# Computed effects of replacements in a nanobody against ribonuclease VapC

The target was the bacterial ribonuclease VapC.

Target sequence: MTVGGYLLDTNIVSELRRKRPEPKLLQWFEAVDDDQLYLSVLTTGEIRRGISRVKDPEKQKELSDWLEITLLPWLGSHLLSVDRHVADVWGNLCGIADRPLPTIDSLLAATAMAHHLALVTRNTSDFQFPELPIINPWDSNLR

Starting nanobody, numbered sequentially along the chain: DVQLVESGGGLVQPGGSLRLSCAASESEELKYKMAWYRQGPGEQRELVAVILLYDKTKYADSVKGRFTISRDNAKNMVYLLMSNLRPEDTAVYYCNRLLGEPWGQGTQVTVSS

Co-folded model of the target and the binder:
């Protein structure tokens, strides 16, 4: 398998923030070269949406600071937009599908495919697309 | 739970140097990607330096060339060597696992003439 890196979904980065992240995810994260890690602008949007739903203003500020001060500066230029190339991949993916695809998930899949990345997610069943490599760090057995 | 203890802070004159230390109560945390953060008076906490896989390092622009993060696996320690300190480096400094949320007490660095 020849992938150029790893696209992290929302559940991955949210889990890494926790006091006690899942040990298998942490082990995987610690073993991967940071230069191979990517995040979608869609994931930052999902994080912001979750932050906006937090009722405690102090917790909301803590999470917003984590996003803006900790997560985003660490990634640098590895924050991927939904540009025309991704949109074309996404349009084709939706066009050949049997049913309407969940929009955010299919855009995330298209981002990974357009950039030749493996998608790292807990929800592998939600991303069963042809030629999309998927990694679930929670599952140590990838058979 | 692993506890991280920051030490080495103090009062220093501008242009001076300090070495901050980060010790774990258990060695497992210090094998990870580790970071130093700081929070100045009335300011937001900010990422200062990261030590990554194979001891690759990254720094905030405000400290590049002046600060050095390092790791001593034999002593289970992570360090931040701070040189040519400026008043704006005055802050409480924290070490933590990269992207982690729980924080220790930190160590105060005060740069004042």
């Amino acid at each position: 398998m020849t992938v150029g890196g790893y696209l992290l979904d929302t559940n991955i980065v949210s889990e890494l923030r926790r006091k006690r992240p899942e040990p298998k995810l942490l082990q995987w994260f610690e073993a991967v070269d940071d230069d191979q890690l990517y995040l979608s602008v869609l994931t930052t949007g999902e994080i912001r949406r979750g932050i906006s739903r937090v009722k405690d203003p102090e917790k909301q500020k803590e999470l917003s600071d984590w996003l803006e001060i900790t997560l985003l500066p660490w990634l640098g230029s590895h924050l991927l937009s939904v540009d025309r190339h991704v949109a074309d991949v996404w349009g084709n993916l939706c066009g050949i599908a049997d049913r309407p695809l969940p929009t955010i998930d299919s855009l995330l899949a298209a981002t990974a495919m357009a950039h030749h990345l493996a998608l790292v997610t807990r929800n592998t069943s939600d991303f069963q697309f042809p030629e999309l490599p998927i990694i679930n760090p929670w599952d140590s057995n990838l058979r | 739970d692993v506890q991280l203890v920051e030490s080495g802070g103090g009062l220093v004159q501008p242009g001076g140097s300090l070495r901050l230390s980060c010790a774990a109560s258990e060695s497992e945390e210090l094998k990870y990607k580790m970071a130093w953060y700081r929070q100045g008076p009335g300011e937001q906490r900010e990422l200062v330096a990261v030590i990554l896989l194979y001891d690759k390092t990254k720094y905030a622009d405000s400290v590049k060339g002046r600060f050095t993060i390092s790791r001593d696996n034999a002593k289970n320690m992570v360090y931040l060597l701070m040189s040519n300190l400026r008043p704006e480096d005055t802050a409480v400094y924290y070490c933590n696992r990269l992207l982690g949320e729980p924080w220790g007490q930190g160590t105060q660095v005060t740069v004042s003439s």

The structures and effects described here were computed by a structure prediction model, not measured, and real binding may differ.

## Tyr32Val and Lys33Gln

The thing to know about Tyr32Val with Lys33Gln is that the pair was predicted to weaken the interaction with the target greatly. Both positions lie in CDR1. In the starting design, Tyr32 rested against target Leu26 and Glu30. The Lys33 side chain formed a salt bridge with target Asp34 and hydrogen bonds to the backbone of Phe29 and Val32, while its own backbone bonded to Glu30. In the mutant, neither new residue could be placed with confidence. Glutamine carries no charge, so loss of the attraction to Asp34 probably contributed, but the two effects cannot be separated. The starting design remained the baseline.

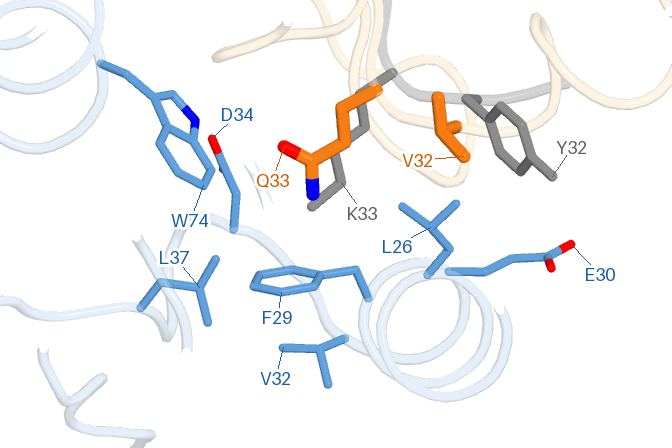
Close-up of Tyr32Val and Lys33Gln, with the old side chains in gray, the new ones in orange and target residues, including Leu26, Phe29, Glu30 and Asp34, in blue. In every panel, a dashed line is a polar contact in that particular model; the text follows the consensus of the predictions, so the two can differ.

## Lys31Val

Checked in silico, Lys31Val looked like a binder upgrade. Lys31, also in CDR1, had made no steady contact with the target. Val31 settled against target Glu30, and the backbone of neighbouring Tyr32 gained a hydrogen bond to the same residue, although Tyr32 no longer touched Leu26. A compact, uncharged side chain may simply have fitted this spot better than a long, charged one. Val31 was carried forward into the baseline.

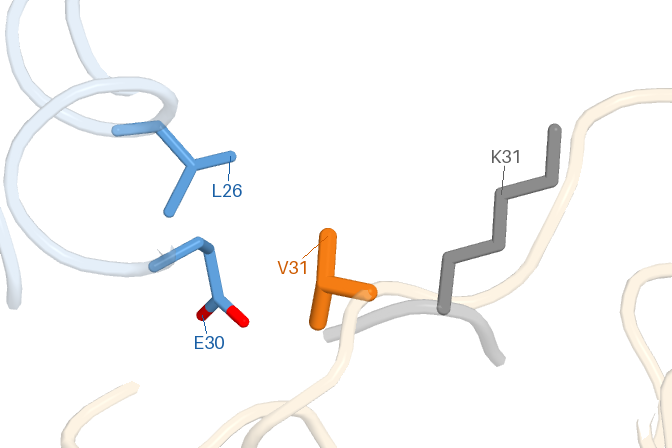
Close-up of Lys31Val, with target residues Leu26 and Glu30.

## Leu53Glu

Swapping in Leu53Glu was predicted to leave the nanobody a weaker binder of the target. In the baseline, Leu53 of CDR2 lay against target Ala31. Glu53 lost that contact and made only marginal ones with Glu30 and Val32. The likely reason is charge: this part of the target is rich in acidic residues, which would tend to repel another acid. Leu53 was retained.

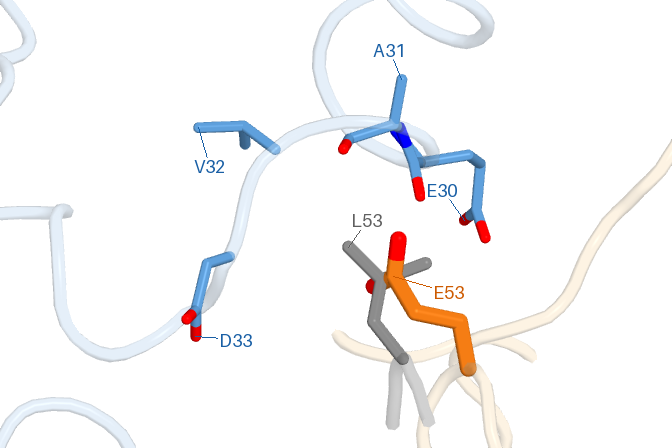
Close-up of Leu53Glu, with target residues Glu30, Ala31, Val32 and Asp33.

## Leu53Thr

Leu53Thr against the target: no appreciable effect predicted. The leucine's contact with Ala31 disappeared, but the threonine side chain formed a hydrogen bond to the backbone of target Glu30. Elsewhere, Tyr37 lost its contact with target Thr70. Threonine is polar but uncharged, so the new hydrogen bond may have offset the lost hydrophobic contact. The baseline kept Leu53.

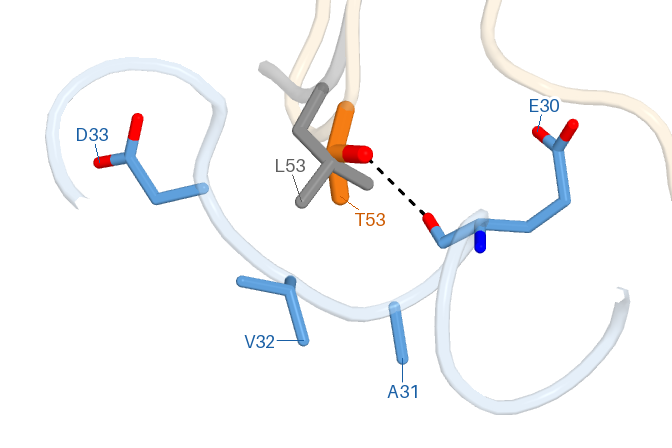
Close-up of Leu53Thr, with target residues Glu30, Ala31, Val32 and Asp33.

## Leu52Arg and Arg97Ile

After Leu52Arg and Arg97Ile together, the nanobody was predicted to hold on to the target far more loosely than the baseline did. In CDR2, Arg52 kept the contact that Leu52 had made with target Asp34 and added a salt bridge with Asp33. In CDR3, the Arg97 side chain had hydrogen-bonded to the backbone of target Leu16 and Arg18 and rested on Pro21 and Leu26; Ile97 made no steady contact. Val31 and the Tyr32 backbone also lost their contacts with Glu30. Isoleucine's side chain cannot form hydrogen bonds, which may explain much of the loss, though the pair did not isolate it. Neither replacement was adopted.

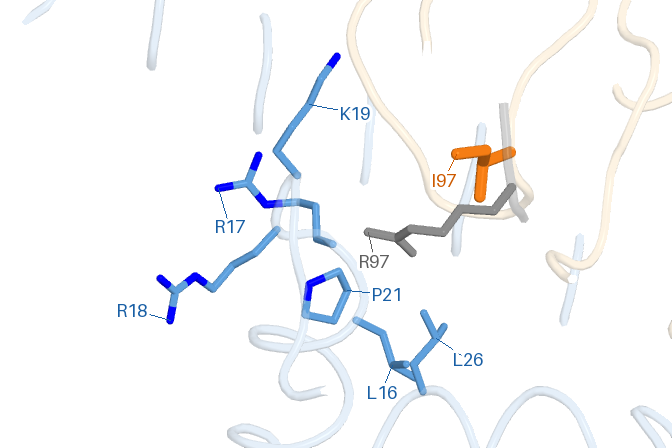
Close-up of Arg97Ile, with target residues Leu16, Arg17, Arg18, Lys19, Pro21 and Leu26.

## Leu52Asn and Leu99Tyr

Binding after Leu52Asn and Leu99Tyr was predicted to be much weaker. Asn52 lost the contact with target Asp34. In CDR3, Leu99 had lain among Leu16, Phe29, Leu71 and Trp74 of the target, with its backbone bonded to Trp66. Tyr99 kept Leu16 and Phe29, added Arg17 and a hydrogen bond to Glu30, but lost Leu71, Trp74 and the backbone bond. Tyrosine is larger and more polar than leucine, and may have suited this largely hydrophobic pocket poorly. The mutant did not show which replacement cost more, and the baseline stood.

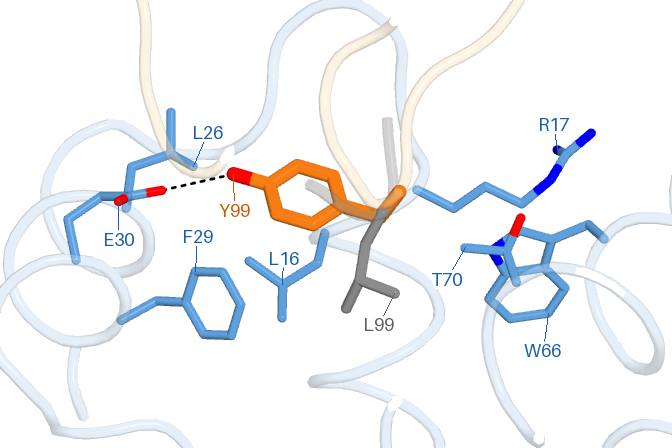
Close-up of Leu99Tyr, with target residues including Leu16, Arg17, Phe29, Glu30 and Trp66.

## Lys56His and Leu98Tyr

The thing to know about Lys56His with Leu98Tyr is that the pair was predicted to leave the strength of the interaction about the same. This was surprising from the contacts. Lys56 of CDR2 had formed salt bridges with target Asp33 and Asp35, whereas His56 made no steady contact. Leu98 of CDR3 had rested on Phe29 and Trp74, and Tyr98 only grazed them and Asp34. Leu99 also lost Leu16 and Leu71. The listed contacts do not explain why the prediction held level. Lys56 and Leu98 stayed in the baseline.

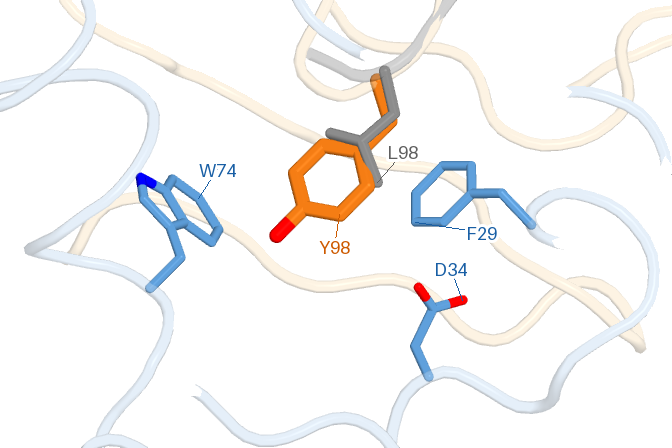
Close-up of Leu98Tyr, with target residues Phe29, Asp34 and Trp74.

## Arg97Lys

Checked in silico, Arg97Lys looked like a binder downgrade. Lys97 kept the side-chain hydrogen bonds to the backbone of target Leu16 and Arg18 and still lay against Pro21, but it no longer reached Leu26. The positive charge was preserved, so charge alone does not account for the result. Arginine's larger head group may have filled the site better. Arg97 was retained.

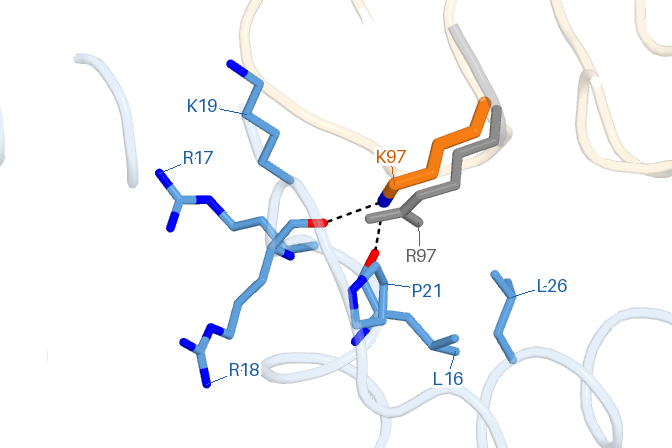
Close-up of Arg97Lys, with target residues Leu16, Arg17, Arg18, Lys19, Pro21 and Leu26.

## Glu101Gln

Swapping in Glu101Gln was predicted to leave the nanobody about as good a binder as before. Glu101, in CDR3, had formed a salt bridge with target Arg17 and rested against it. Gln101 kept the contact and replaced the salt bridge with a hydrogen bond. Glutamine is uncharged but still polar, which may be why so little changed. The baseline kept Glu101.

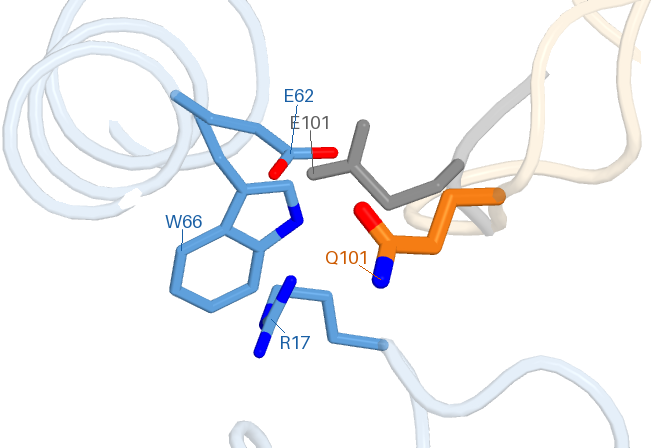
Close-up of Glu101Gln, with target residues Arg17, Glu62 and Trp66.

## Lys33Glu and Tyr54His

Lys33Glu with Tyr54His against the target: strongly unfavorable, by prediction. Lys33 still held its salt bridge with target Asp34 and its hydrogen bonds around Phe29, Glu30 and Val32, while Tyr54 of CDR2 had only grazed Asp33. Neither new side chain could be placed reliably. Glu33 reversed the charge beside acidic Glu30 and Asp34, so repulsion is a plausible cause, although His54 changed at the same time. Both original residues were kept.

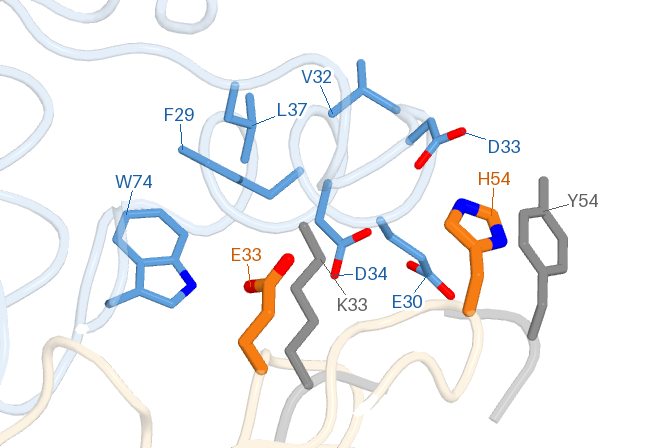
Close-up of Lys33Glu and Tyr54His, with target residues including Phe29, Glu30, Asp33 and Asp34.

## Lys33Arg and Leu99Tyr

After Lys33Arg and Leu99Tyr, the nanobody was predicted to hold on to the target more loosely than the baseline did. Arg33 kept the side-chain hydrogen bonds to the backbone of Phe29 and Val32, and formed salt bridges with Glu30 and Asp34, but its own backbone bond to Glu30 was lost. Tyr99 hydrogen-bonded to Glu30 and kept its backbone bond to Trp66, while losing Leu71 and Trp74. The lost hydrophobic contacts at position 99 may have outweighed the new polar ones, but the pair left the cause open. The baseline was unchanged.

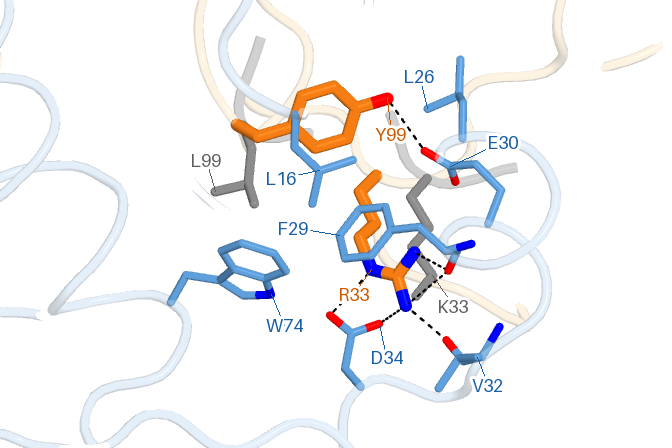
Close-up of Lys33Arg and Leu99Tyr, with target residues including Leu16, Phe29, Glu30, Asp34 and Trp74.

## Arg97Val

Binding after Arg97Val was predicted to be much weaker. Val97 made no steady contact with the target, so the hydrogen bonds to the backbone of Leu16 and Arg18 and the contacts with Pro21 and Leu26 were all gone. Valine is short and its side chain cannot hydrogen-bond, which probably accounts for the loss. Here the replacement stood alone, so the effect belonged to position 97. Arg97 remained.

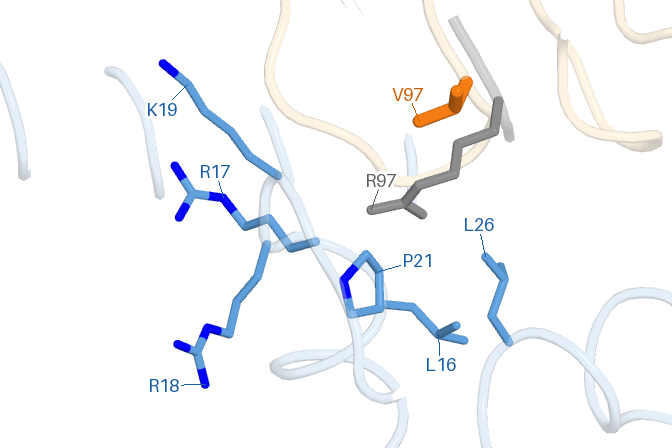
Close-up of Arg97Val, with target residues Leu16, Arg17, Arg18, Lys19, Pro21 and Leu26.

## Lys58Arg and Glu101Thr

The thing to know about Lys58Arg with Glu101Thr is that the pair was predicted to strengthen the interaction with the target. Lys58 of CDR2 had only grazed target Trp74, while Arg58 formed a salt bridge with Asp35. Thr101 gave up the salt bridge with Arg17 but still rested against it, with hydrogen bonds from both its side chain and its backbone to the Arg17 backbone. The new attraction between Arg58 and Asp35 may have helped, though the two contributions were not separated. Both replacements entered the baseline.

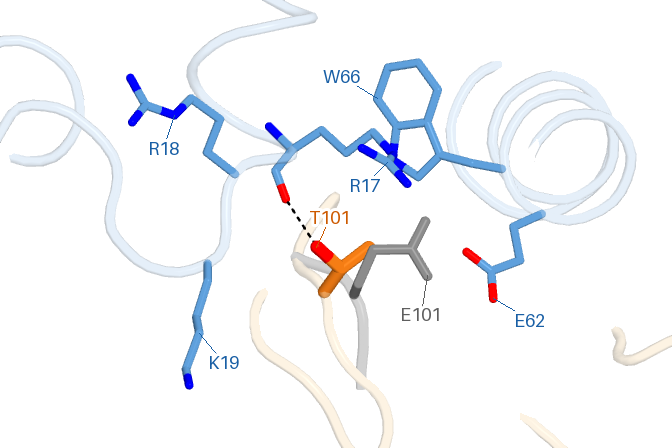
Close-up of Glu101Thr, with target residues Arg17, Arg18, Lys19, Glu62 and Trp66.

## Leu99Tyr

Checked in silico, Leu99Tyr on its own looked like a severe binder downgrade. Tyr99 stayed against Phe29, Thr70, Leu71 and Trp74 of the target, but lost Leu16 and the backbone hydrogen bond to Trp66. Leu98 also lost its contact with Phe29. The bulkier ring probably fitted less well than leucine. This mutant isolated the replacement, making it a likely contributor to the losses in the two earlier pairs that contained it. Leu99 was kept.

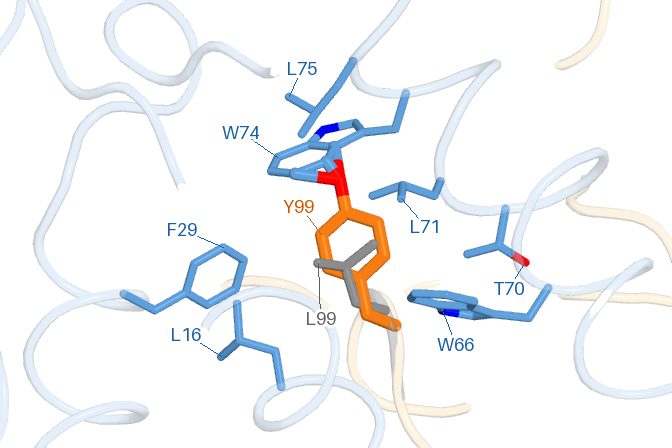
Close-up of Leu99Tyr, with target residues including Leu16, Phe29, Trp66, Leu71 and Trp74.

## Arg58Val and Arg97Lys

Swapping in Arg58Val and Arg97Lys was predicted to leave the nanobody a much weaker binder. Val58 lost the salt bridge with target Asp35 and made no steady contact. Lys97 kept its side-chain hydrogen bond to the Arg18 backbone, but lost the one to Leu16 and the contact with Pro21. Leu98 and Leu99 both came away from Phe29. Valine has no charge to offer Asp35, a plausible part of the cause, but the shares of the two replacements remained unknown. Both arginines stayed.

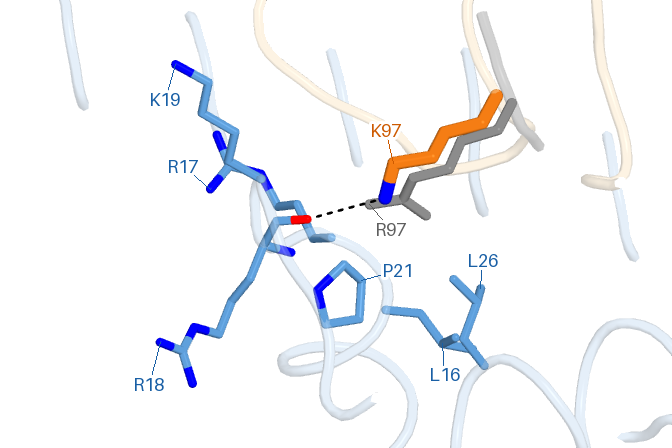
Close-up of Arg97Lys, with target residues Leu16, Arg17, Arg18, Lys19, Pro21 and Leu26.

## Glu29Pro and Leu98Ile

Glu29Pro with Leu98Ile against the target: favorable, by prediction. Position 29, in CDR1, made no steady contact before or after. Ile98 rested on target Phe29 and Trp74 just as Leu98 had. Nearby, Leu53 gained Val32 and Leu99 gained Trp66, while Tyr32 lost its contact with the Glu30 side chain and Leu99 lost Phe29. These mixed changes do not clearly explain the gain, nor do they show which replacement produced it. Pro29 and Ile98 were both carried forward.

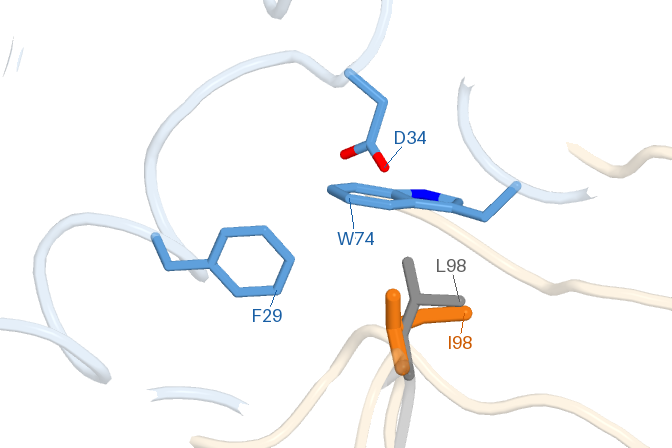
Close-up of Leu98Ile, with target residues Phe29, Asp34 and Trp74.

## Tyr54Lys and Gly100Tyr

After Tyr54Lys and Gly100Tyr, the nanobody was predicted to hold on to the target more loosely than the baseline did. Lys54 lost even the marginal contact with target Asp33. In CDR3, Gly100 had grazed Leu16 and Arg17, whereas Tyr100 lay against Arg18 and Lys19. Other contacts suffered: Asp1 lost its salt bridge with Arg20, the Tyr32 backbone its bond to Glu30, and Leu53 its contact with Val32. Replacing the smallest residue with a bulky one may have disturbed its surroundings, though Lys54 could also have contributed. Neither was adopted.

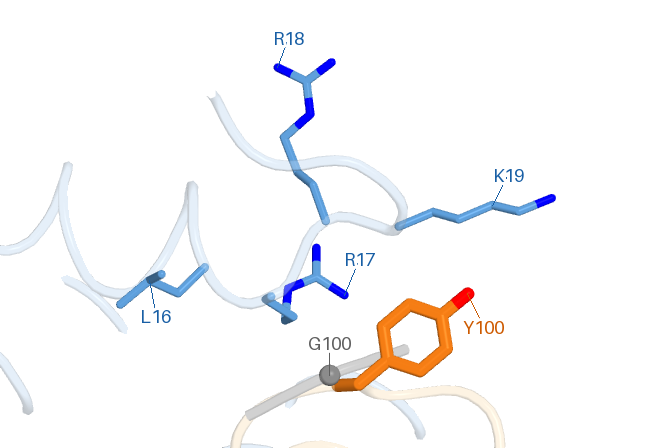
Close-up of Gly100Tyr, with target residues Leu16, Arg17, Arg18 and Lys19.

## The resulting design

The best design carried Glu29Pro, Lys31Val, Lys58Arg, Leu98Ile and Glu101Thr, and its predicted binding was far stronger than that of the starting nanobody.

Final sequence: DVQLVESGGGLVQPGGSLRLSCAASESEPLVYKMAWYRQGPGEQRELVAVILLYDKTRYADSVKGRFTISRDNAKNMVYLLMSNLRPEDTAVYYCNRILGTPWGQGTQVTVSS

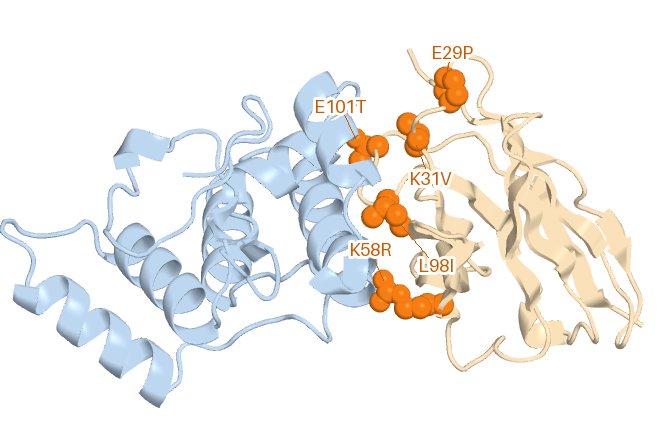
The whole final complex, with the target in pale blue, the nanobody in pale orange and the side chains that differ from the start as orange spheres.

## What this target wants from a binder

The predictions favor arginine at position 97, where its side chain reaches the backbone of target Leu16 and Arg18. Lysine was weaker there, and valine alone was much weaker. They also favor leucine at 99, against Leu16, Leu71 and Trp74; tyrosine alone was costly.

Near the acidic stretch from Glu30 to Asp35, the predictions favor Lys33, although every alternative there was tested alongside another replacement. Small Val31 was favorable, and position 53 accepted leucine or threonine but not glutamate. Added acids are therefore best avoided here. Positive charge at 56 and 58 looks reasonable but less certain: losing Lys56 in a pair cost nothing overall, and in the final model Arg58 bonded to the Trp74 backbone rather than to Asp35.

Opposite target Arg17, position 101 tolerated glutamate, glutamine and threonine, so a polar side chain seems sufficient. Isoleucine or leucine suits 98, while the benefit of Pro29 remains unseparated from that of Ile98. Bulk at Gly100 is best treated with caution.